Designing a minibinder against a Streptomyces DUF305 protein

The target is a DUF305 domain-containing protein from an unclassified Streptomyces.

Target sequence: MKAVRGTAAALFALLVVTGCSSAPSADRKPPAASTPVRPGPVDTLSGATDAAWIQLMTPMNEGAVELLTMAADRAGDPRLRSWASDLATAHRAELGRMRALLKQLGLPSTNVHEGHEMPGMVTPGDLTQARAAEGAAFEKVFVVQIREHLEHSARVSRSEVDAGSEASAKKLAAALVEARRGELAGLGRVTA

Starting binder sequence: MSEKIERFLELLKEVNPGLYALAYVIASQNPDALKDVARVFGSFIDASSESARELKELVKEIDK

This is the structural model for those sequences.
Amino acid sequence: MKAVRGTAAALFALLVVTGCSSAPSADRKPPAASTPVRPGPVDTLSGATDAAWIQLMTPMNEGAVELLTMAADRAGDPRLRSWASDLATAHRAELGRMRALLKQLGLPSTNVHEGHEMPGMVTPGDLTQARAAEGAAFEKVFVVQIREHLEHSARVSRSEVDAGSEASAKKLAAALVEARRGELAGLGRVTA
Amino acid sequence: MSEKIERFLELLKEVNPGLYALAYVIASQNPDALKDVARVFGSFIDASSESARELKELVKEIDK
């Protein structure tokens, strides 16, 4: 309860100062504006939605590839190793498409600092935790971390399908929603 | 105003975590967009729960 409100408020204040002062944020490049006003408010926000989505998903997939590669090497269950190897390959292909989309939209590939704390992000701390675990403990840590990534990245991608405007971004997001559904089902089978 | 926007985000996190994640990133880059976020993202929420209904009423207040 309190953490949610305090965290959100603090992050907004901190980010506002940093983003505004840096000026190179995409928001400041233009007219100030946000644009707005631009194209209609919906169009402005829809473009910001596409940007937010792809800049969040790219580091989510990057962290997930590191985790999946670790599991492809270290999981004791061969079905889980094979599943992780296949997903790492699929996530790398997705990253290629994400990076192409960032370039198409004129966006930097740098991750958004605030996105590092979102559910579904496989953080350096998560990777350290997984790296330190062995055997069955590694598999437990891995399954928790990868499930959270798959579930949350699907939720965020569904929201891009609903709220975004760029056809290529929405098409990629829809493909990710379907991919995560199949990946979650596969996880359920190999951990049953 | 600020209290209403905080409450909007709290409700959005509960009723649609995916839209919340996008709103969070948008606001971190441009907090002036928060009124537009409330109006537009609120329009995607069905009034199917008490929290969703409260969210949609709050959007009317924020938009004014």

All structures and binding effects here are computed estimates, which only experiments could confirm.

1. The first design changes binder Glu10 to Lys, and predicted affinity is essentially unchanged. Neither side chain at this helix 1 position makes a steady target contact, which probably explains why reversing the charge matters so little. The starting binder remains the current lead.

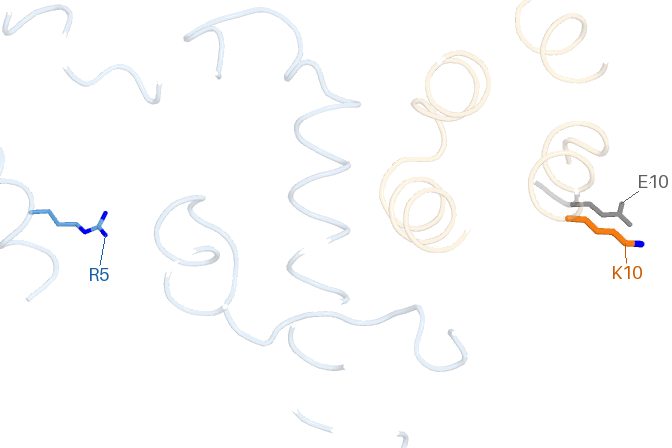
Glu10 to Lys with target Arg5, showing the old side chain in gray, the new one in orange and the target residue in blue. The close-ups each come from a single predicted structure, whose polar contacts are dashed; the text follows the consensus of the predictions, so the two can differ.

2. Ala21 to Val, in binder helix 2, scores far below the current lead. Alanine only grazes target Leu56, Met118, His152 and Val156. Valine packs against Met118 and Val156, while binder Phe44 loses its contact with target Asp162. Valine branches next to the backbone and may fit this helical site poorly despite its hydrophobic surroundings.

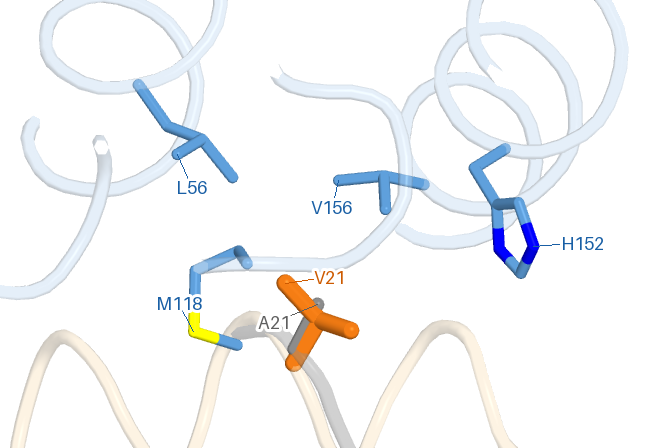
Ala21 to Val, with target Leu56, Met118, His152 and Val156.

3. Three binder replacements come together: Glu6 to Gln, Leu19 to Val and Phe41 to Leu. Predicted affinity falls sharply. In the lead, Glu6 has no lasting target contact, Leu19 meets target Ser159 through packing and a backbone hydrogen bond, and Phe41 rests on target Leu45. The variant cannot be placed reliably on the target. Shrinking two interface side chains is a plausible cause, but their effects cannot be separated.

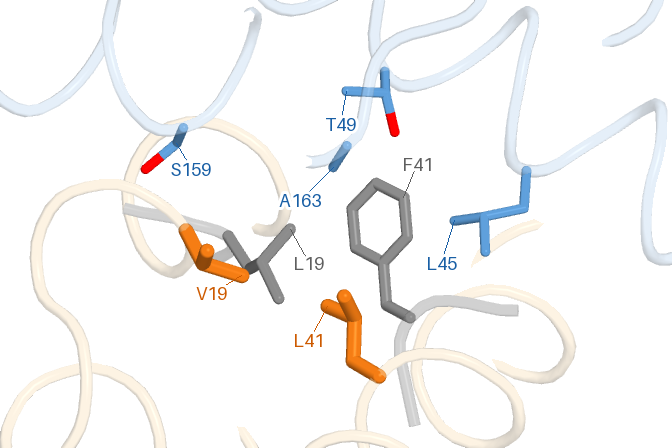
Leu19 to Val and Phe41 to Leu, with target Leu45, Thr49, Ser159 and Ala163.

4. Binder Gly18 to Gln is predicted to destabilize the complex severely. This helix 2 glycine lightly touches target Arg155, Val156 and Ser159, and with glutamine no dependable binding arrangement emerges. The helices may approach too closely here to admit a long side chain.

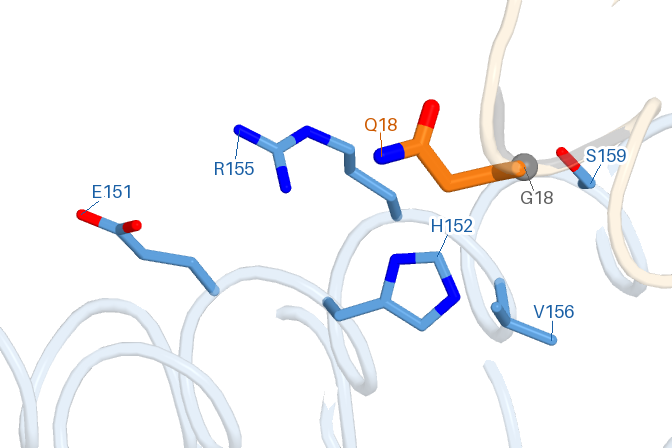
Gly18 to Gln, laid onto the earlier pose, with target His152, Arg155, Val156 and Ser159.

5. With binder Glu10 to Ile, the design scores level with the current lead and is not kept. Like glutamate and lysine, isoleucine finds no steady partner on the target, suggesting that this position lies outside the interface.

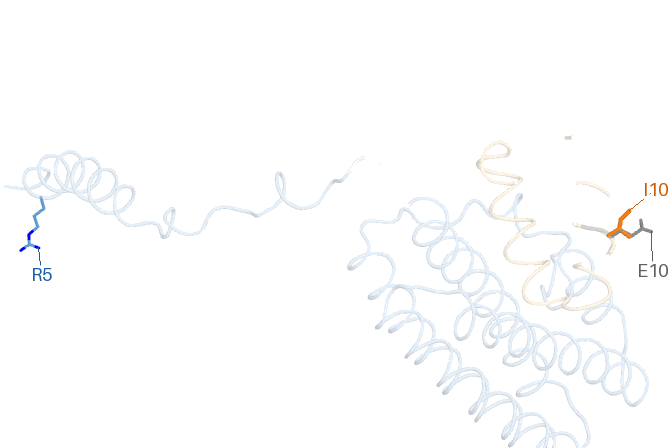
Glu10 to Ile, with target Arg5.

6. This design combines binder Glu10 to Asp, Ser28 to Asp and Asp36 to Ile, and the predicted effect is strongly negative. Ile36 packs against target Pro41 and Leu45, which aspartate only brushes. However, the binder shifts, its residue 28 leaves target Glu114, and its Phe44 leaves target Asp162. Repulsion between the new Asp28 and that glutamate could contribute, although the replacement is not tested alone.

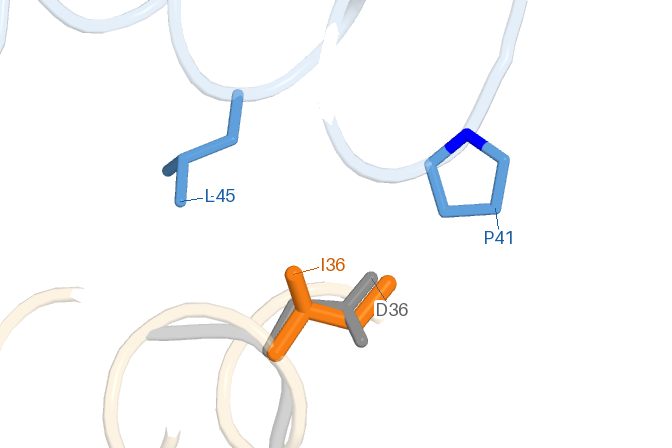
Asp36 to Ile, with target Pro41 and Leu45 and the old binder laid onto the new pose.

7. Binder Leu22 to Glu, Val25 to Pro and Asp36 to Glu together score far below the current lead. Originally Leu22 nestles among target Ala52, Trp53, Val156 and Ser159, Val25 lies against target Ala52, and Asp36 skims target Pro41 and Leu45. The variant has no trustworthy placement. Burying a charge and putting proline within helix 2 are both likely to be costly.

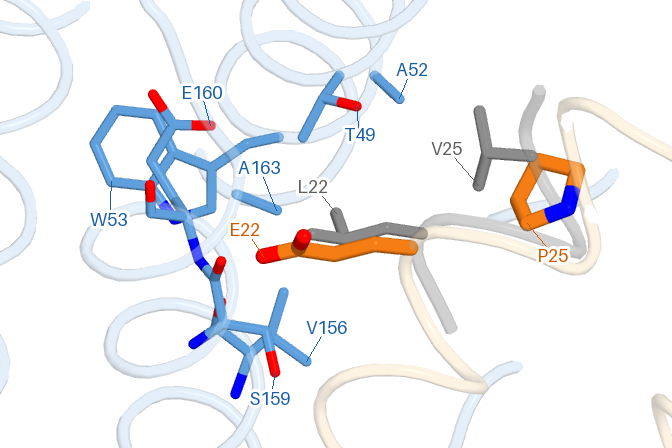
Leu22 to Glu and Val25 to Pro, laid onto the earlier pose, with target Ala52, Trp53, Val156 and Ser159.

8. Phe41 to Tyr, in binder helix 3, is predicted to stabilize the complex. Phenylalanine packs against target Leu45, whereas tyrosine forms a hydrogen bond to target Thr49. The added hydroxyl appears to give the ring a useful polar anchor, even though binder Phe44 loses contact with target Asp162. This design becomes the current lead.

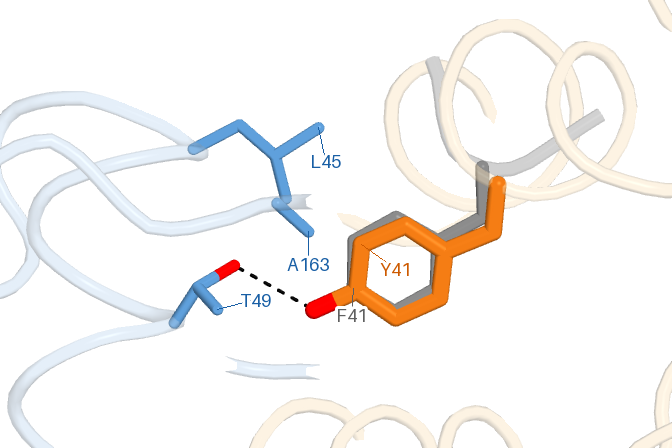
Phe41 to Tyr, with target Leu45, Thr49 and Ala163.

9. With binder Ala21 to Asn, predicted affinity falls. Alanine's faint contacts with target Leu56, Met118 and Val156 give way to packing against Met118, and the binder moves. Its Tyr24 gains a hydrogen bond to target His116 and its Val25 meets target His113, while its Ser28 leaves target Glu114. A polar amide probably suits this largely hydrophobic pocket poorly.

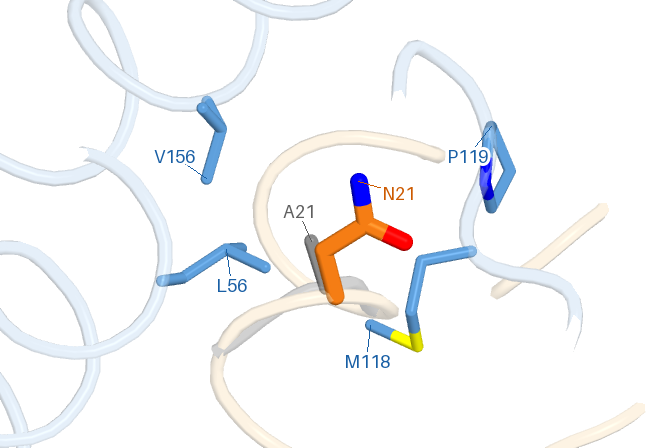
Ala21 to Asn, with target Leu56, Met118, Pro119 and Val156 and the old binder laid onto the new pose.

10. Val37 to Phe, in binder helix 3, has a strongly negative predicted effect. Both residues lie against target Leu45, so the contacts do not explain the loss. The ring may simply be too bulky here.

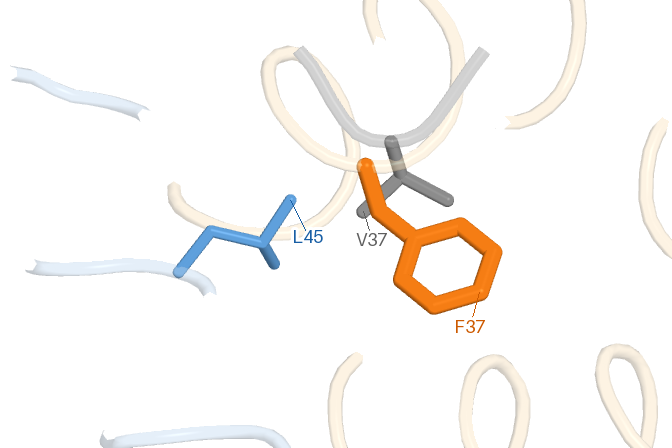
Val37 to Phe, with target Leu45.

11. Pairing binder Ala21 to Leu with Val37 to Ile leaves predicted affinity about the same. Leu21 packs against target Pro119 and Val156, going beyond alanine's light contacts, and Ile37 retains target Leu45. Binder Ile26 gains target Ala52, while binder Ser28 loses target Glu114. These changes may offset each other, and neither replacement is kept.

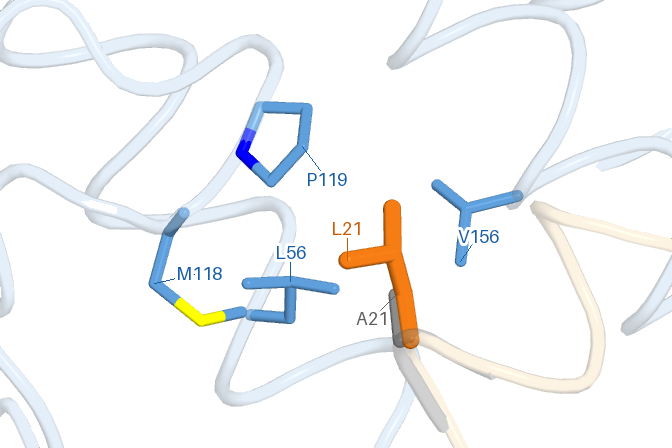
Ala21 to Leu, with target Leu56, Met118, Pro119 and Val156.

12. Binder Pro17 to Val, Ala21 to Met and Glu50 to Pro together score above the current lead. Where proline has no steady contact, Val17 packs against target Pro119, His152 and Arg155. Met21 extends into the pocket that alanine only skims, meeting target Leu56, Met60, Met118, Pro119, His152 and Val156. Position 50, in helix 4, stays off the interface. Again binder Ile26 gains target Ala52 and binder Ser28 loses target Glu114. A flexible, unbranched, nonpolar chain plausibly fits the pocket better than valine, asparagine or leucine, but methionine's share of the gain is not isolated. All three replacements carry forward.

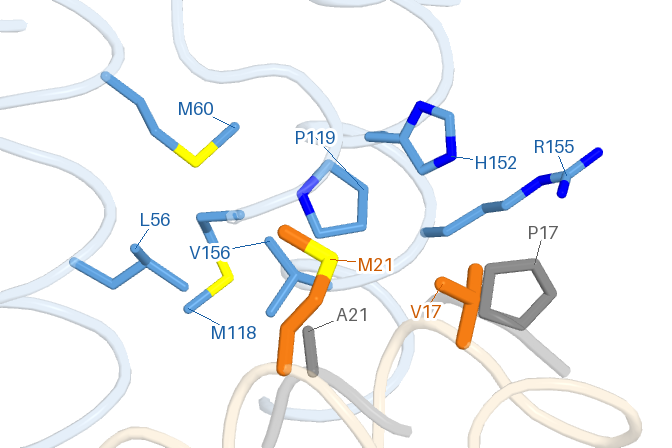
Ala21 to Met and Pro17 to Val, with target Leu56, Met60, Met118, Pro119, His152, Arg155 and Val156.

13. For Asn16 to His, in the binder loop before helix 2, the predicted effect is neutral. Either side chain makes only glancing contact with target Ser159, and the current lead stands.

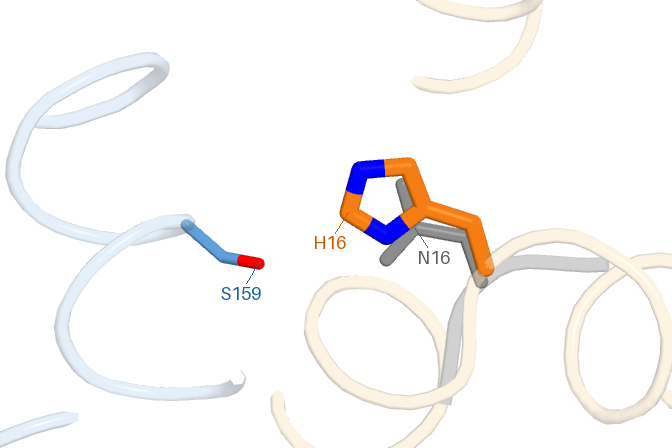
Asn16 to His, with target Ser159.

14. Binder Asn30 to Asp scores alongside the current lead and is set aside. This loop position after helix 2 has no persistent target contact in either form, so the added charge seems to matter little.

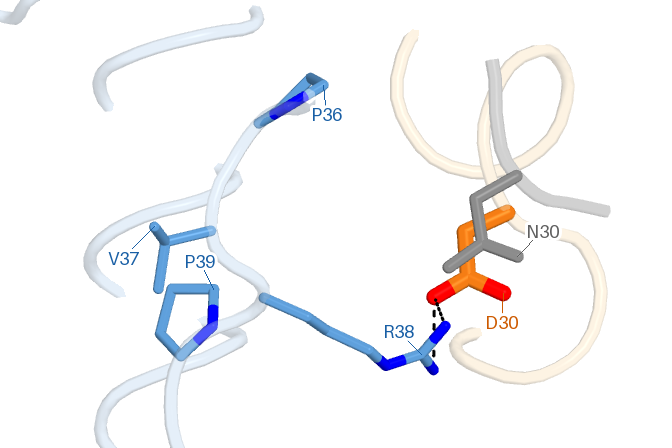
Asn30 to Asp, with target Pro36, Val37, Arg38 and Pro39.

15. When binder Asn16 to His is combined with Ala27 to Leu, predicted affinity rises. Residue 16 still only grazes target Ser159, and residue 27, in helix 2, has no steady target contact before or after. Elsewhere, binder Tyr20 gains a hydrogen bond to target His116 and packing against target Pro119, while binder Val37 loses target Leu45. Since His16 alone is neutral, the gain seems to need Leu27, by itself or with His16, perhaps through a subtle change in how helix 2 is supported. The design with both becomes the current lead.

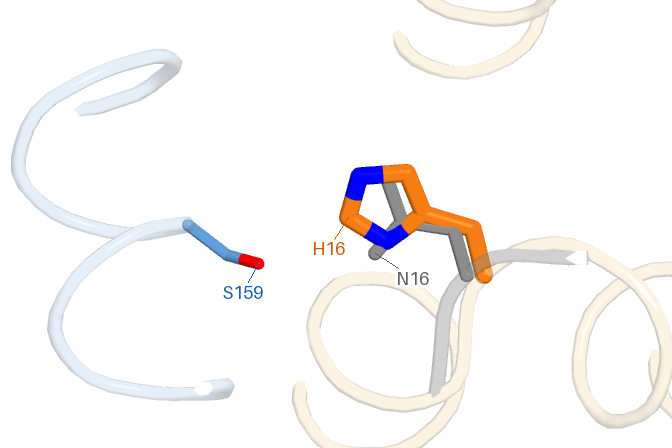
Asn16 to His, with target Ser159.

16. Binder Val25 to Gln with Ile26 to Phe is predicted to destabilize the complex. Gln25 keeps valine's packing against target Ala52 and Leu56 and adds a hydrogen bond to target His113. Phe26 retains target Ala48 but exchanges Ala52 for Leu45. Partly burying an amide, or accommodating a large ring, may cost more than the new bond returns.

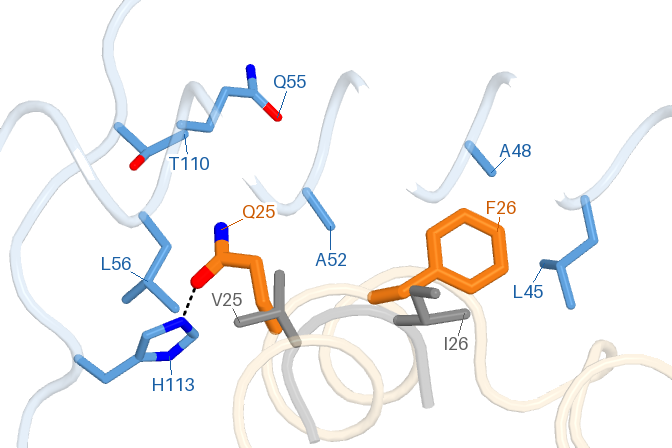
Val25 to Gln and Ile26 to Phe, with target Leu45, Ala48, Ala52, Leu56 and His113.

17. Binder Ile26 to Leu and Asp36 to Ser leave predicted affinity about where it is. Leucine covers target Ala48 and Ala52 just as isoleucine does. Asp36 packs against target Pro41, whereas serine only brushes Pro41 and Leu45, and binder Val25 loses target Leu56. These differences appear tolerable, but neither replacement is adopted.

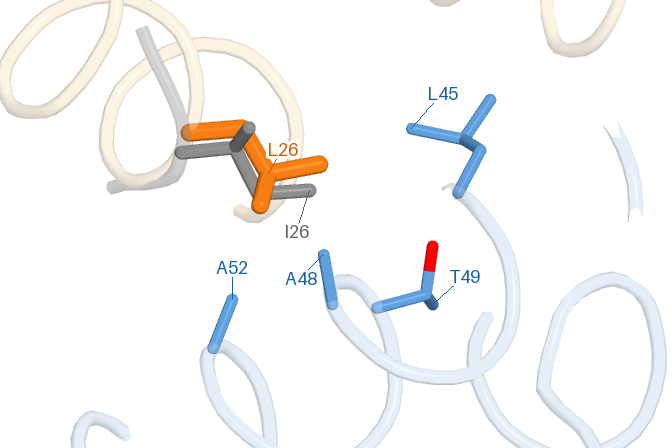
Ile26 to Leu, with target Leu45, Ala48, Thr49 and Ala52.

The best binder overall is design 15, which carries Asn16 to His, Pro17 to Val, Ala21 to Met, Ala27 to Leu, Phe41 to Tyr and Glu50 to Pro. It scores far above the starting binder, and its interface is predicted with confidence.

Final binder sequence: MSEKIERFLELLKEVHVGLYMLAYVILSQNPDALKDVARVYGSFIDASSPSARELKELVKEIDK

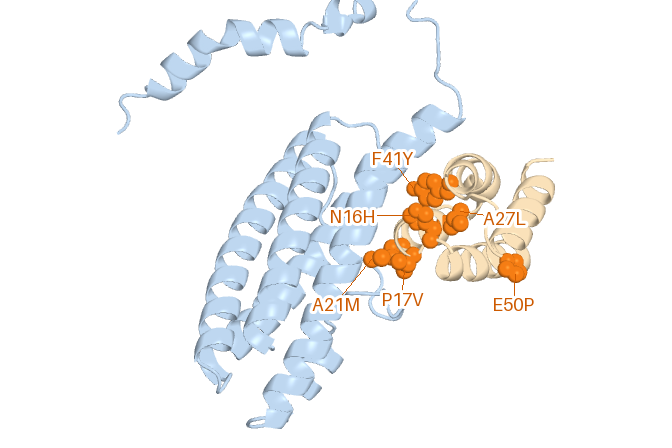
The whole final complex, with the target pale blue, the binder pale orange and side chains that differ from the start as orange spheres.

For this target, the predictions favor a largely hydrophobic face on binder helix 2. At its center, a long, flexible Met21 reaches the pocket around target Leu56, Met60 and Met118, and Leu22 lies against target Trp53 and Val156. Binder Val17 covers target Pro119, His152 and Arg155, while aliphatic side chains at binder positions 25 and 26 cover target Ala48, Ala52 and Leu56. Hydrogen bonds border this face, from binder Tyr20 and Tyr24 to target His116, and through a backbone link between binder Leu19 and target Ser159.

On helix 3, the predictions favor a tyrosine at position 41, which packs against target Leu45 and bonds to target Thr49. Binder Asp36, Val40 and Phe44 add packing against target Pro41, Leu45 and the Asp162–Ala163 pair, respectively. Leu27 with His16 is also favored in the binder, apparently indirectly. The predictions argue against glutamine in place of binder Gly18, valine or asparagine at 21, and phenylalanine at 37. Less certainly, because the evidence comes from combined replacements, they discourage shrinking residues 19 and 41, placing an acid at 22 or 28, putting proline at 25, and pairing Gln25 with Phe26.